# Designing a minibinder for tubulin-specific chaperone A

An arginine stands out on the helical surface of tubulin-specific chaperone A from flowering plants: acidic side chains from two helices of the starting 67-residue minibinder converge on it. All structures and outcomes here are computed predictions, untested by experiment.

Target: MATMRNLKIKTGTCKRIIKELHSYEKEVEREAAKTADMKEKGADSYDLKQQENVLAESRMMVPDCRKRLEAALADLKGTLGELEESEQKSGPEIDDARRTIVEGRP

Starting binder: MSLESRLLIRRYIRRARDYKNDLENALAEGDDDASLDEIEQIIKELKALLEEFAAEIAKIREKERRQ

Folding the sequences together gives this model.
């Protein structure tokens, strides 16, 4: 049975994943810029290889995170829909879930 | 061990680190009851992650045994 407590928990899960996604996206930007700078400055081959591995790891996390967010948002939407069908259509937990769904859209 | 396997393992390690950070934030930011609910949910998610991770390690071991 869907409850306001369950809605709040699932909203929290989505918020954590959204934060992680933004963090990984920013990390990719930083690591790509760092890699480009190292190449421009002729960094040691061992150091460049280690940095390229770091960048590869960061890039890999973004699709992983997007897939997890998609699943978590689907679960959140289902719980919200059940509450709305039982006439629980307003309140801070409902508002927060709706905002989070909007924020989590691609 | 292959590069693909090393990156997979690092991906799981990064996700576990994210959960550790989530636990710290949940303790610092919530009130007592809401913090415990969030902490319990994070623990549940971390357990599921570690089960997936162990299964992936077993697959890597099987792959290396065939070689």
């Amino acid at each position: 049975m869907a409850t306001m407590r369950n809605l709040k928990i699932k909203t929290g899960t989505c918020k954590r994943i959204i934060k992680e996604l933004h963090s990984y996206e920013k990390e990719v930007e930083r690591e790509a810029a760092k890699t480009a700078d190292m190449k421009e400055k002729g960094a040691d081959s061992y150091d460049l290889k280690q940095q390229e591995n770091v960048l590869a790891e960061s890039r890999m996390m973004v699709p992983d995170c997007r897939k997890r967010l998609e699943a978590a948002l689907a679960d959140l939407k289902g719980t919200l829909g059940e509450l709305e069908e039982s006439e629980q259509k307003s309140g801070p937990e409902i508002d927060d879930a709706r905002r989070t769904i909007v924020e989590g859209r691609p | 061990m292959s590069l693909e396997s090393r990156l997979l393992i690092r991906r799981y390690i990064r996700r576990a680190r994210d959960y550790k950070n989530d636990l710290e934030n949940a303790l610092a930011e919530g009130d007592d009851d809401a913090s415990l609910d969030e902490i319990e949910q994070i623990i549940k998610e971390l357990k599921a992650l570690l089960e997936e991770f162990a299964a992936e390690i077993a697959k890597i071991r099987e792959k290396e045994r065939r070689q």

That arginine is the target's R16. Binder helix 1 runs past it and reaches the target's M60 and M61, while helix 2 lies along the target's R5, I9 and T13. Every edit is to the binder, and each variant is compared with the template, the best design so far.

## 1. R10I + R11Q + E45R

How does moving charge around both helices fare? The calculation strongly disfavors it. Binder I10 and Q11 add contact with target M60, but R45 gives up the glutamate's salt bridge to target R16 and hydrogen bond to T13. A positive charge near R16 is a plausible cause, though it is not tested alone.

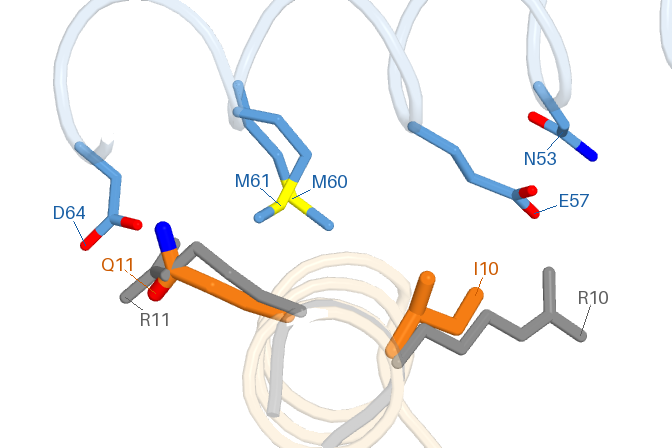
R11Q and R10I near target E57, M60, M61 and D64, with old side chains gray, new ones orange and target residues blue. Only one of the repeated predictions is pictured each time, with dashes for its possible hydrogen bonds; the text goes by what most predictions agree on, which may be fewer bonds.

## 2. L7D

Can aspartate replace this helix 1 leucine? The variant is disfavored. Both side chains rest against target M60, but a carboxylate is probably a poorer partner for a nonpolar methionine.

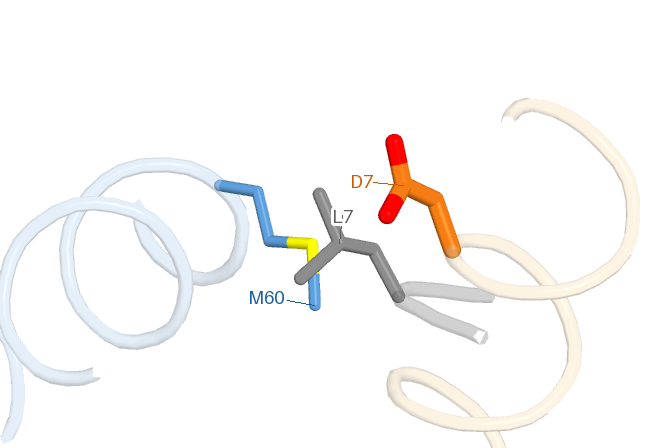
L7D beside target M60.

## 3. R10Y + D22H + N25W

What do three aromatic rings on helix 1 do? The calculation disfavors them. Binder Y10 reaches target M60, and W25 lies against R16 and K19. H22 hydrogen-bonds to target R16 and E20 but lacks the aspartate's salt bridge, a loss the added packing may not repay.

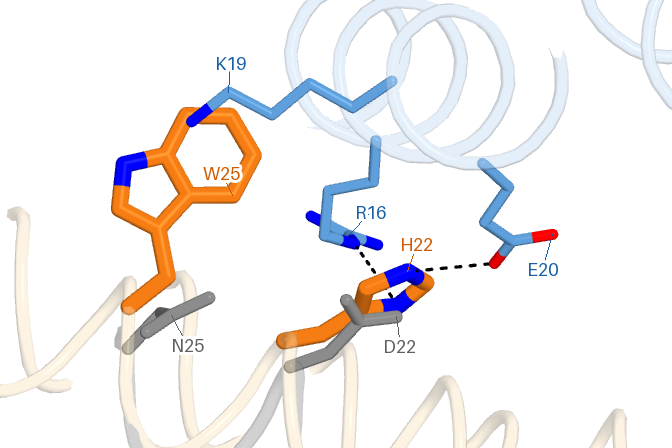
D22H and N25W near target R16, K19 and E20.

## 4. E40K

Does reversing this helix 2 charge matter? The calculation is about indifferent, and the template stays. Binder E40 only grazes target R5 and K40 has no lasting contact, so the position seems peripheral.

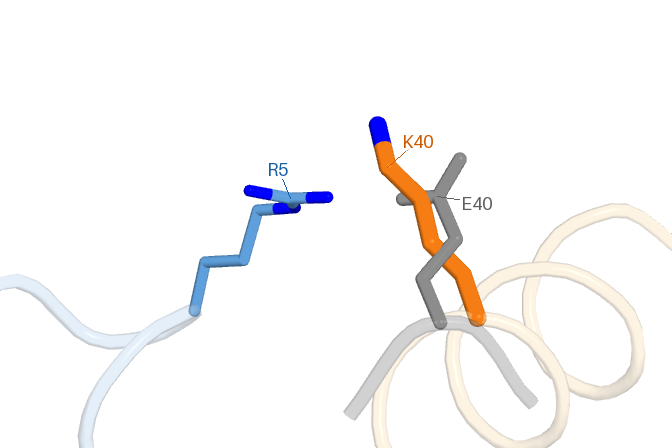
E40K near target R5.

## 5. D22P + N25E + A34M

What follows from proline, glutamate and methionine together? This variant is strongly disfavored. Binder E25 pairs with target K19 and M34 meets K8, but P22 loses the salt bridge to R16. Proline also lacks a backbone amide hydrogen and may disturb helix 1.

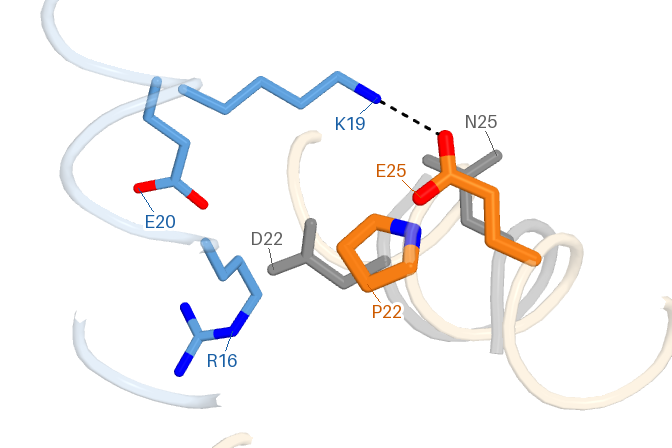
D22P and N25E near target R16, K19 and E20.

## 6. R15V

What if this helix 1 arginine shrinks to valine? It is neither favored nor disfavored, and the edit is not kept. Binder V15 still touches target R68, without the clash of like charges. That relief may be offset elsewhere, as binder D18 stops packing against target Y24.

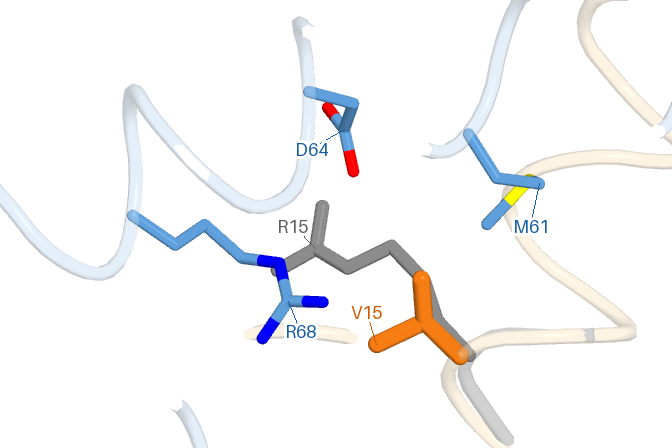
R15V near target M61, D64 and R68.

## 7. L7Q + R10Y + D37S

How does an edit to each of these three positions play out? The calculation disfavors the set. Binder Q7 stays on target M60 and Y10 joins it, while S37 gives up the salt bridge to target R5. Either that loss or a polar group against M60 could contribute.

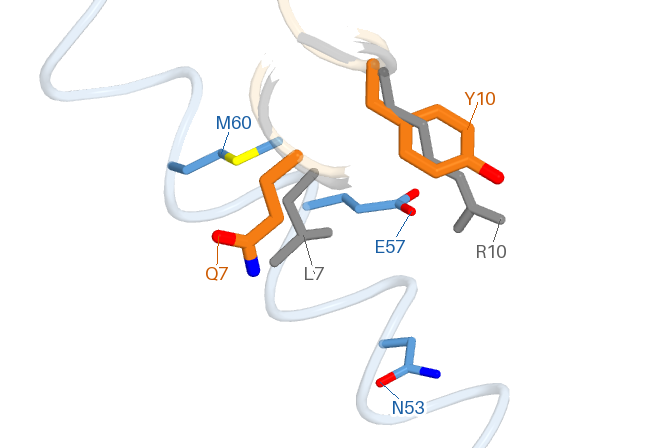
R10Y and L7Q near target E57 and M60.

## 8. Q41T

Can threonine stand in for this helix 2 glutamine? It is disfavored. Both touch target I9, so the contacts do not explain the drop. Threonine's short, branched side chain may fit less well in the helix.

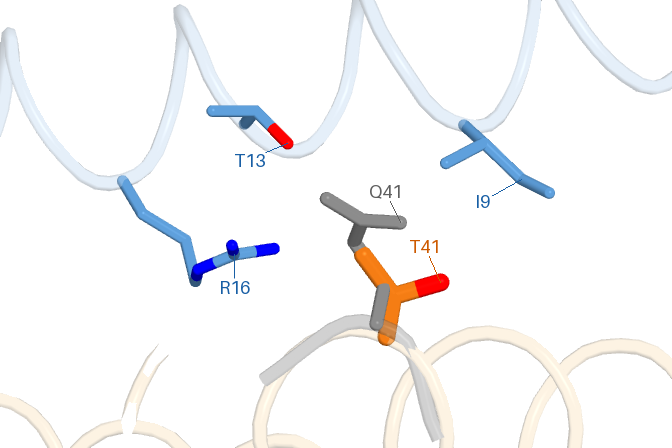
Q41T near target I9, T13 and R16.

## 9. R14L + A34W + E45Y

What happens with three more hydrophobic side chains? The calculation strongly disfavors them and cannot place the binder reliably. In the template, binder R14 forms a salt bridge with target E27 and E45 forms one with R16. Removing both may unmoor the two helices, though bulky W34 could also contribute.

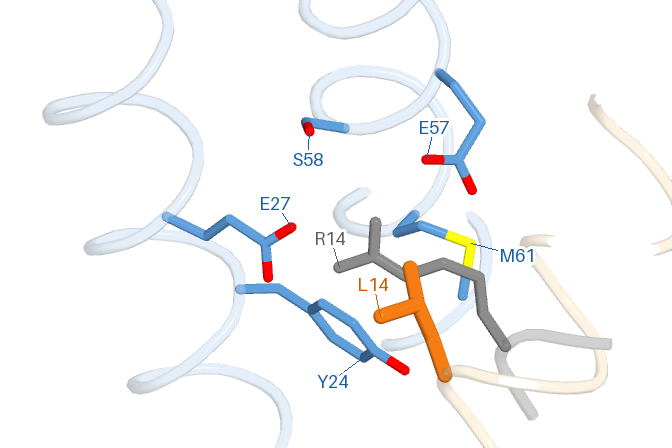
R14L near target Y24, E27, E57 and M61.

## 10. E38V

What does valine do in place of this helix 2 glutamate? The result is essentially unchanged, so the template stays. The salt bridge to target R16 disappears, and binder V38 makes no persistent contact. Binder D22 and E45 presumably satisfy R16 well enough.

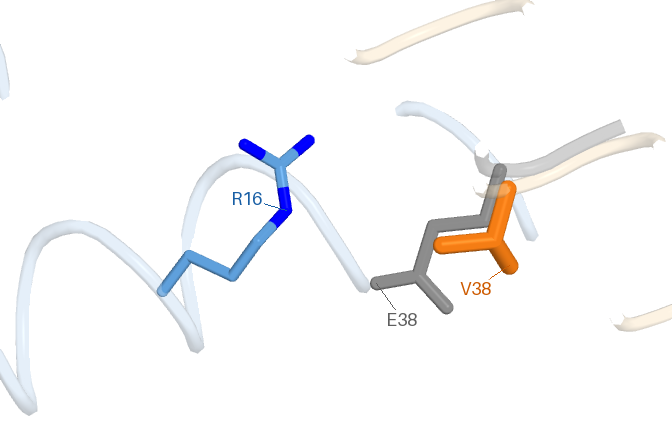
E38V near target R16.

## 11. R10G + R15N + Q41M

How do glycine, asparagine and methionine fare together? They are heavily disfavored. Binder N15 hydrogen-bonds to target D64 and R68, and M41 still meets I9, but G10 loses touch with E57. Glycine may also loosen helix 1, and the edits' shares cannot be separated.

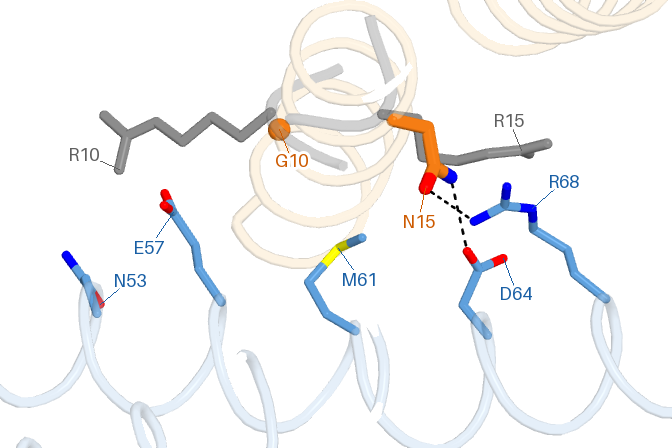
R15N and R10G near target E57, D64 and R68.

## 12. R10K + R11A + E45R

What if lysine and alanine accompany arginine at 45? The calculation strongly disfavors this, and no trustworthy binding mode emerges. Alanine is probably too short to cover target M61 and D64 as binder R11 does, and R45 again removes an acidic partner of target R16.

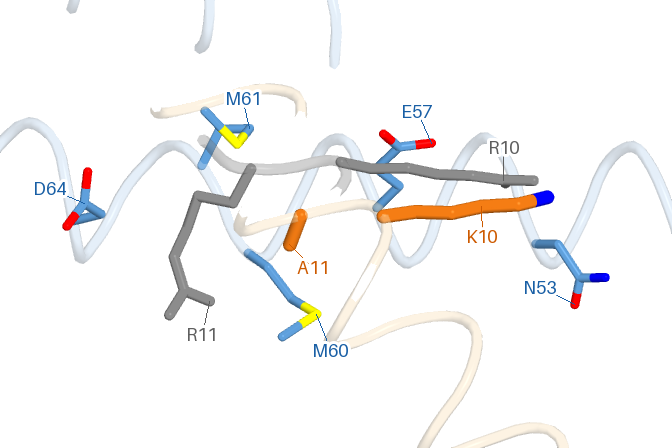
R11A and R10K near target E57, M61 and D64.

## 13. R14V + R15D + N25W

What comes of replacing two neighboring arginines and adding tryptophan? The variant is strongly disfavored, and its position on the target is uncertain. Valine cannot reproduce binder R14's salt bridge to target E27, and D15 would put an acid near target D64. Both are possible causes.

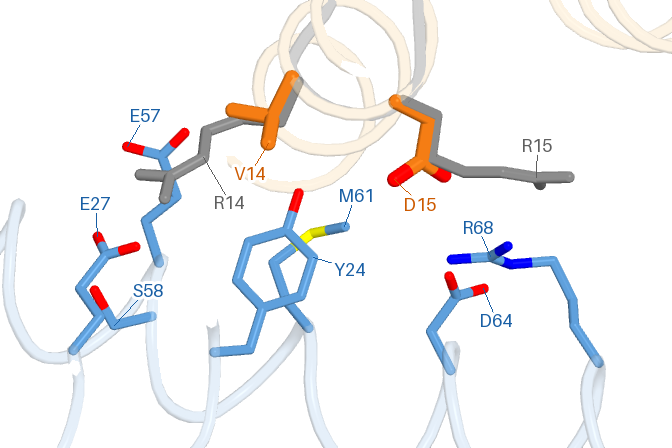
R14V and R15D, overlaid on the template's pose, near target E27, M61, D64 and R68.

## 14. R15V + D22Q + E45Q

Can amides replace two acids, alongside valine at 15? The calculation disfavors this by a wide margin. Binder Q22 hydrogen-bonds to target R16 and E20, and Q45 only brushes T13, so both salt bridges to R16 are gone. Since R15V alone is neutral, the lost acids are the likely cause.

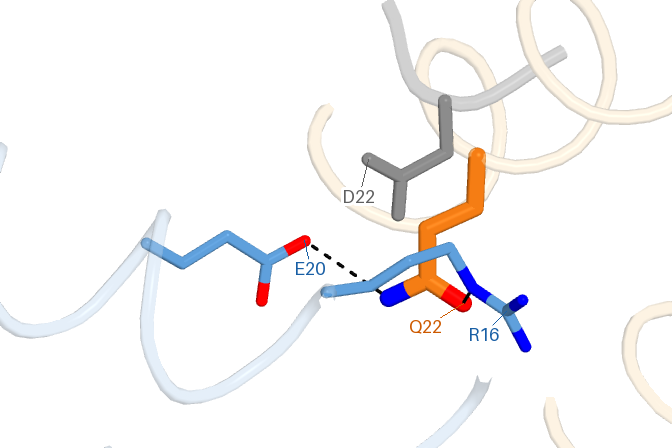
D22Q near target R16 and E20.

## 15. Q41L

Does leucine suit this helix 2 position? It is strongly disfavored. Binder L41 still contacts target I9, but nearby binder E45 loses its hydrogen bond to T13. As with threonine, touching I9 is not enough, and glutamine's length and polar tip may matter.

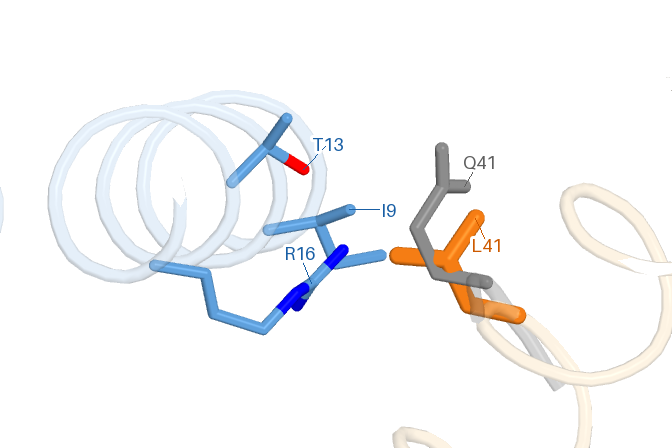
Q41L near target I9, T13 and R16.

## 16. R11M

What does methionine do in place of this helix 1 arginine? The calculation favors it, and the variant becomes the template. Binder M11 keeps contact with target M61 and D64 and adds M60, while binder R15 gains a salt bridge to D64. A flexible nonpolar chain probably suits the two target methionines. Glutamine reaches the same residues in variant 1, but is polar and comes with other edits.

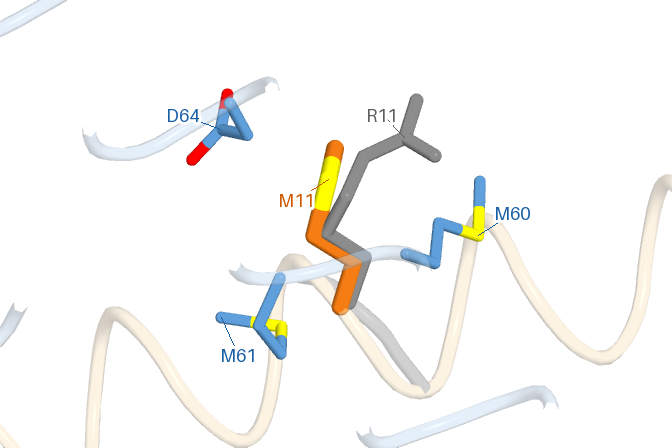
R11M near target M60, M61 and D64.

## 17. D18V + Y19E + A54K

How do these three edits fare on top of R11M? They are favored, and all are carried forward. Binder V18 packs against target E20 without the aspartate's like charge, although contact with Y24, including a hydrogen bond, is lost. Binder D22 also stops crowding E20's charge, and D37 gains contact with target I9. Binder E19 and K54 make no lasting target contact. Reduced repulsion is a reasonable explanation, but no edit is isolated.

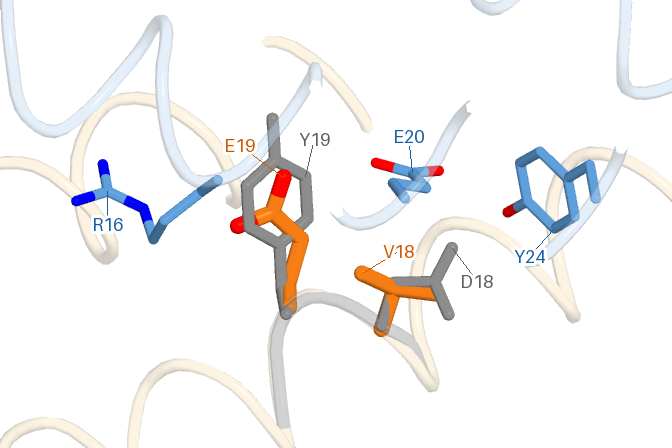
D18V and Y19E near target R16, E20 and Y24.

## What this target wants from a binder

The best design carries R11M + D18V + Y19E + A54K. The calculation strongly favors it over the start and is confident in its interface.

Final binder: MSLESRLLIRMYIRRARVEKNDLENALAEGDDDASLDEIEQIIKELKALLEEFKAEIAKIREKERRQ

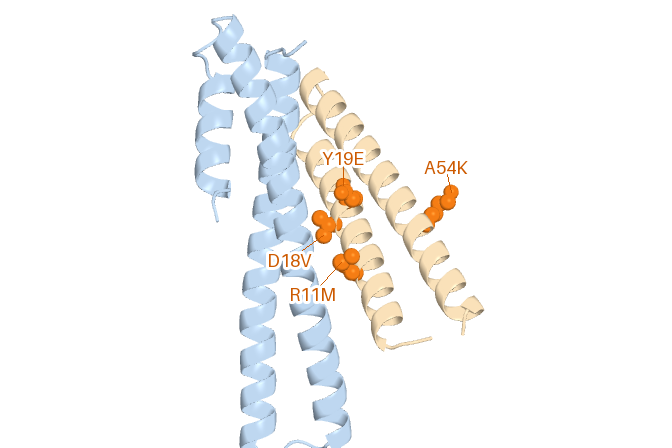
The final complex, with the target pale blue, the binder pale orange and side chains that differ from the start as orange spheres.

The predictions favor nonpolar side chains against the target's M60 and M61, supplied by binder L7 and M11. Beside them, binder R10 pairs with target E57, R14 with E27 and E57, and R15 with D64. Both variants that replace R14 lose a reliable pose, although each carries other edits, whereas R15 tolerates valine in the starting design.

Around target R16, the predictions favor keeping acids at binder 22 and 45, on the evidence of combined edits; E38 can be spared. Helix 2 also holds D37 against target R5 and Q41 against I9, where glutamine outperforms threonine and leucine. Next to target E20, the favored design has valine at binder 18 in place of an acid.

The predictions argue against an acid facing M60, stripping R16 of its acidic partners and, less certainly, proline or glycine in helix 1. Added contacts repeatedly fail to rescue variants that give up salt bridges.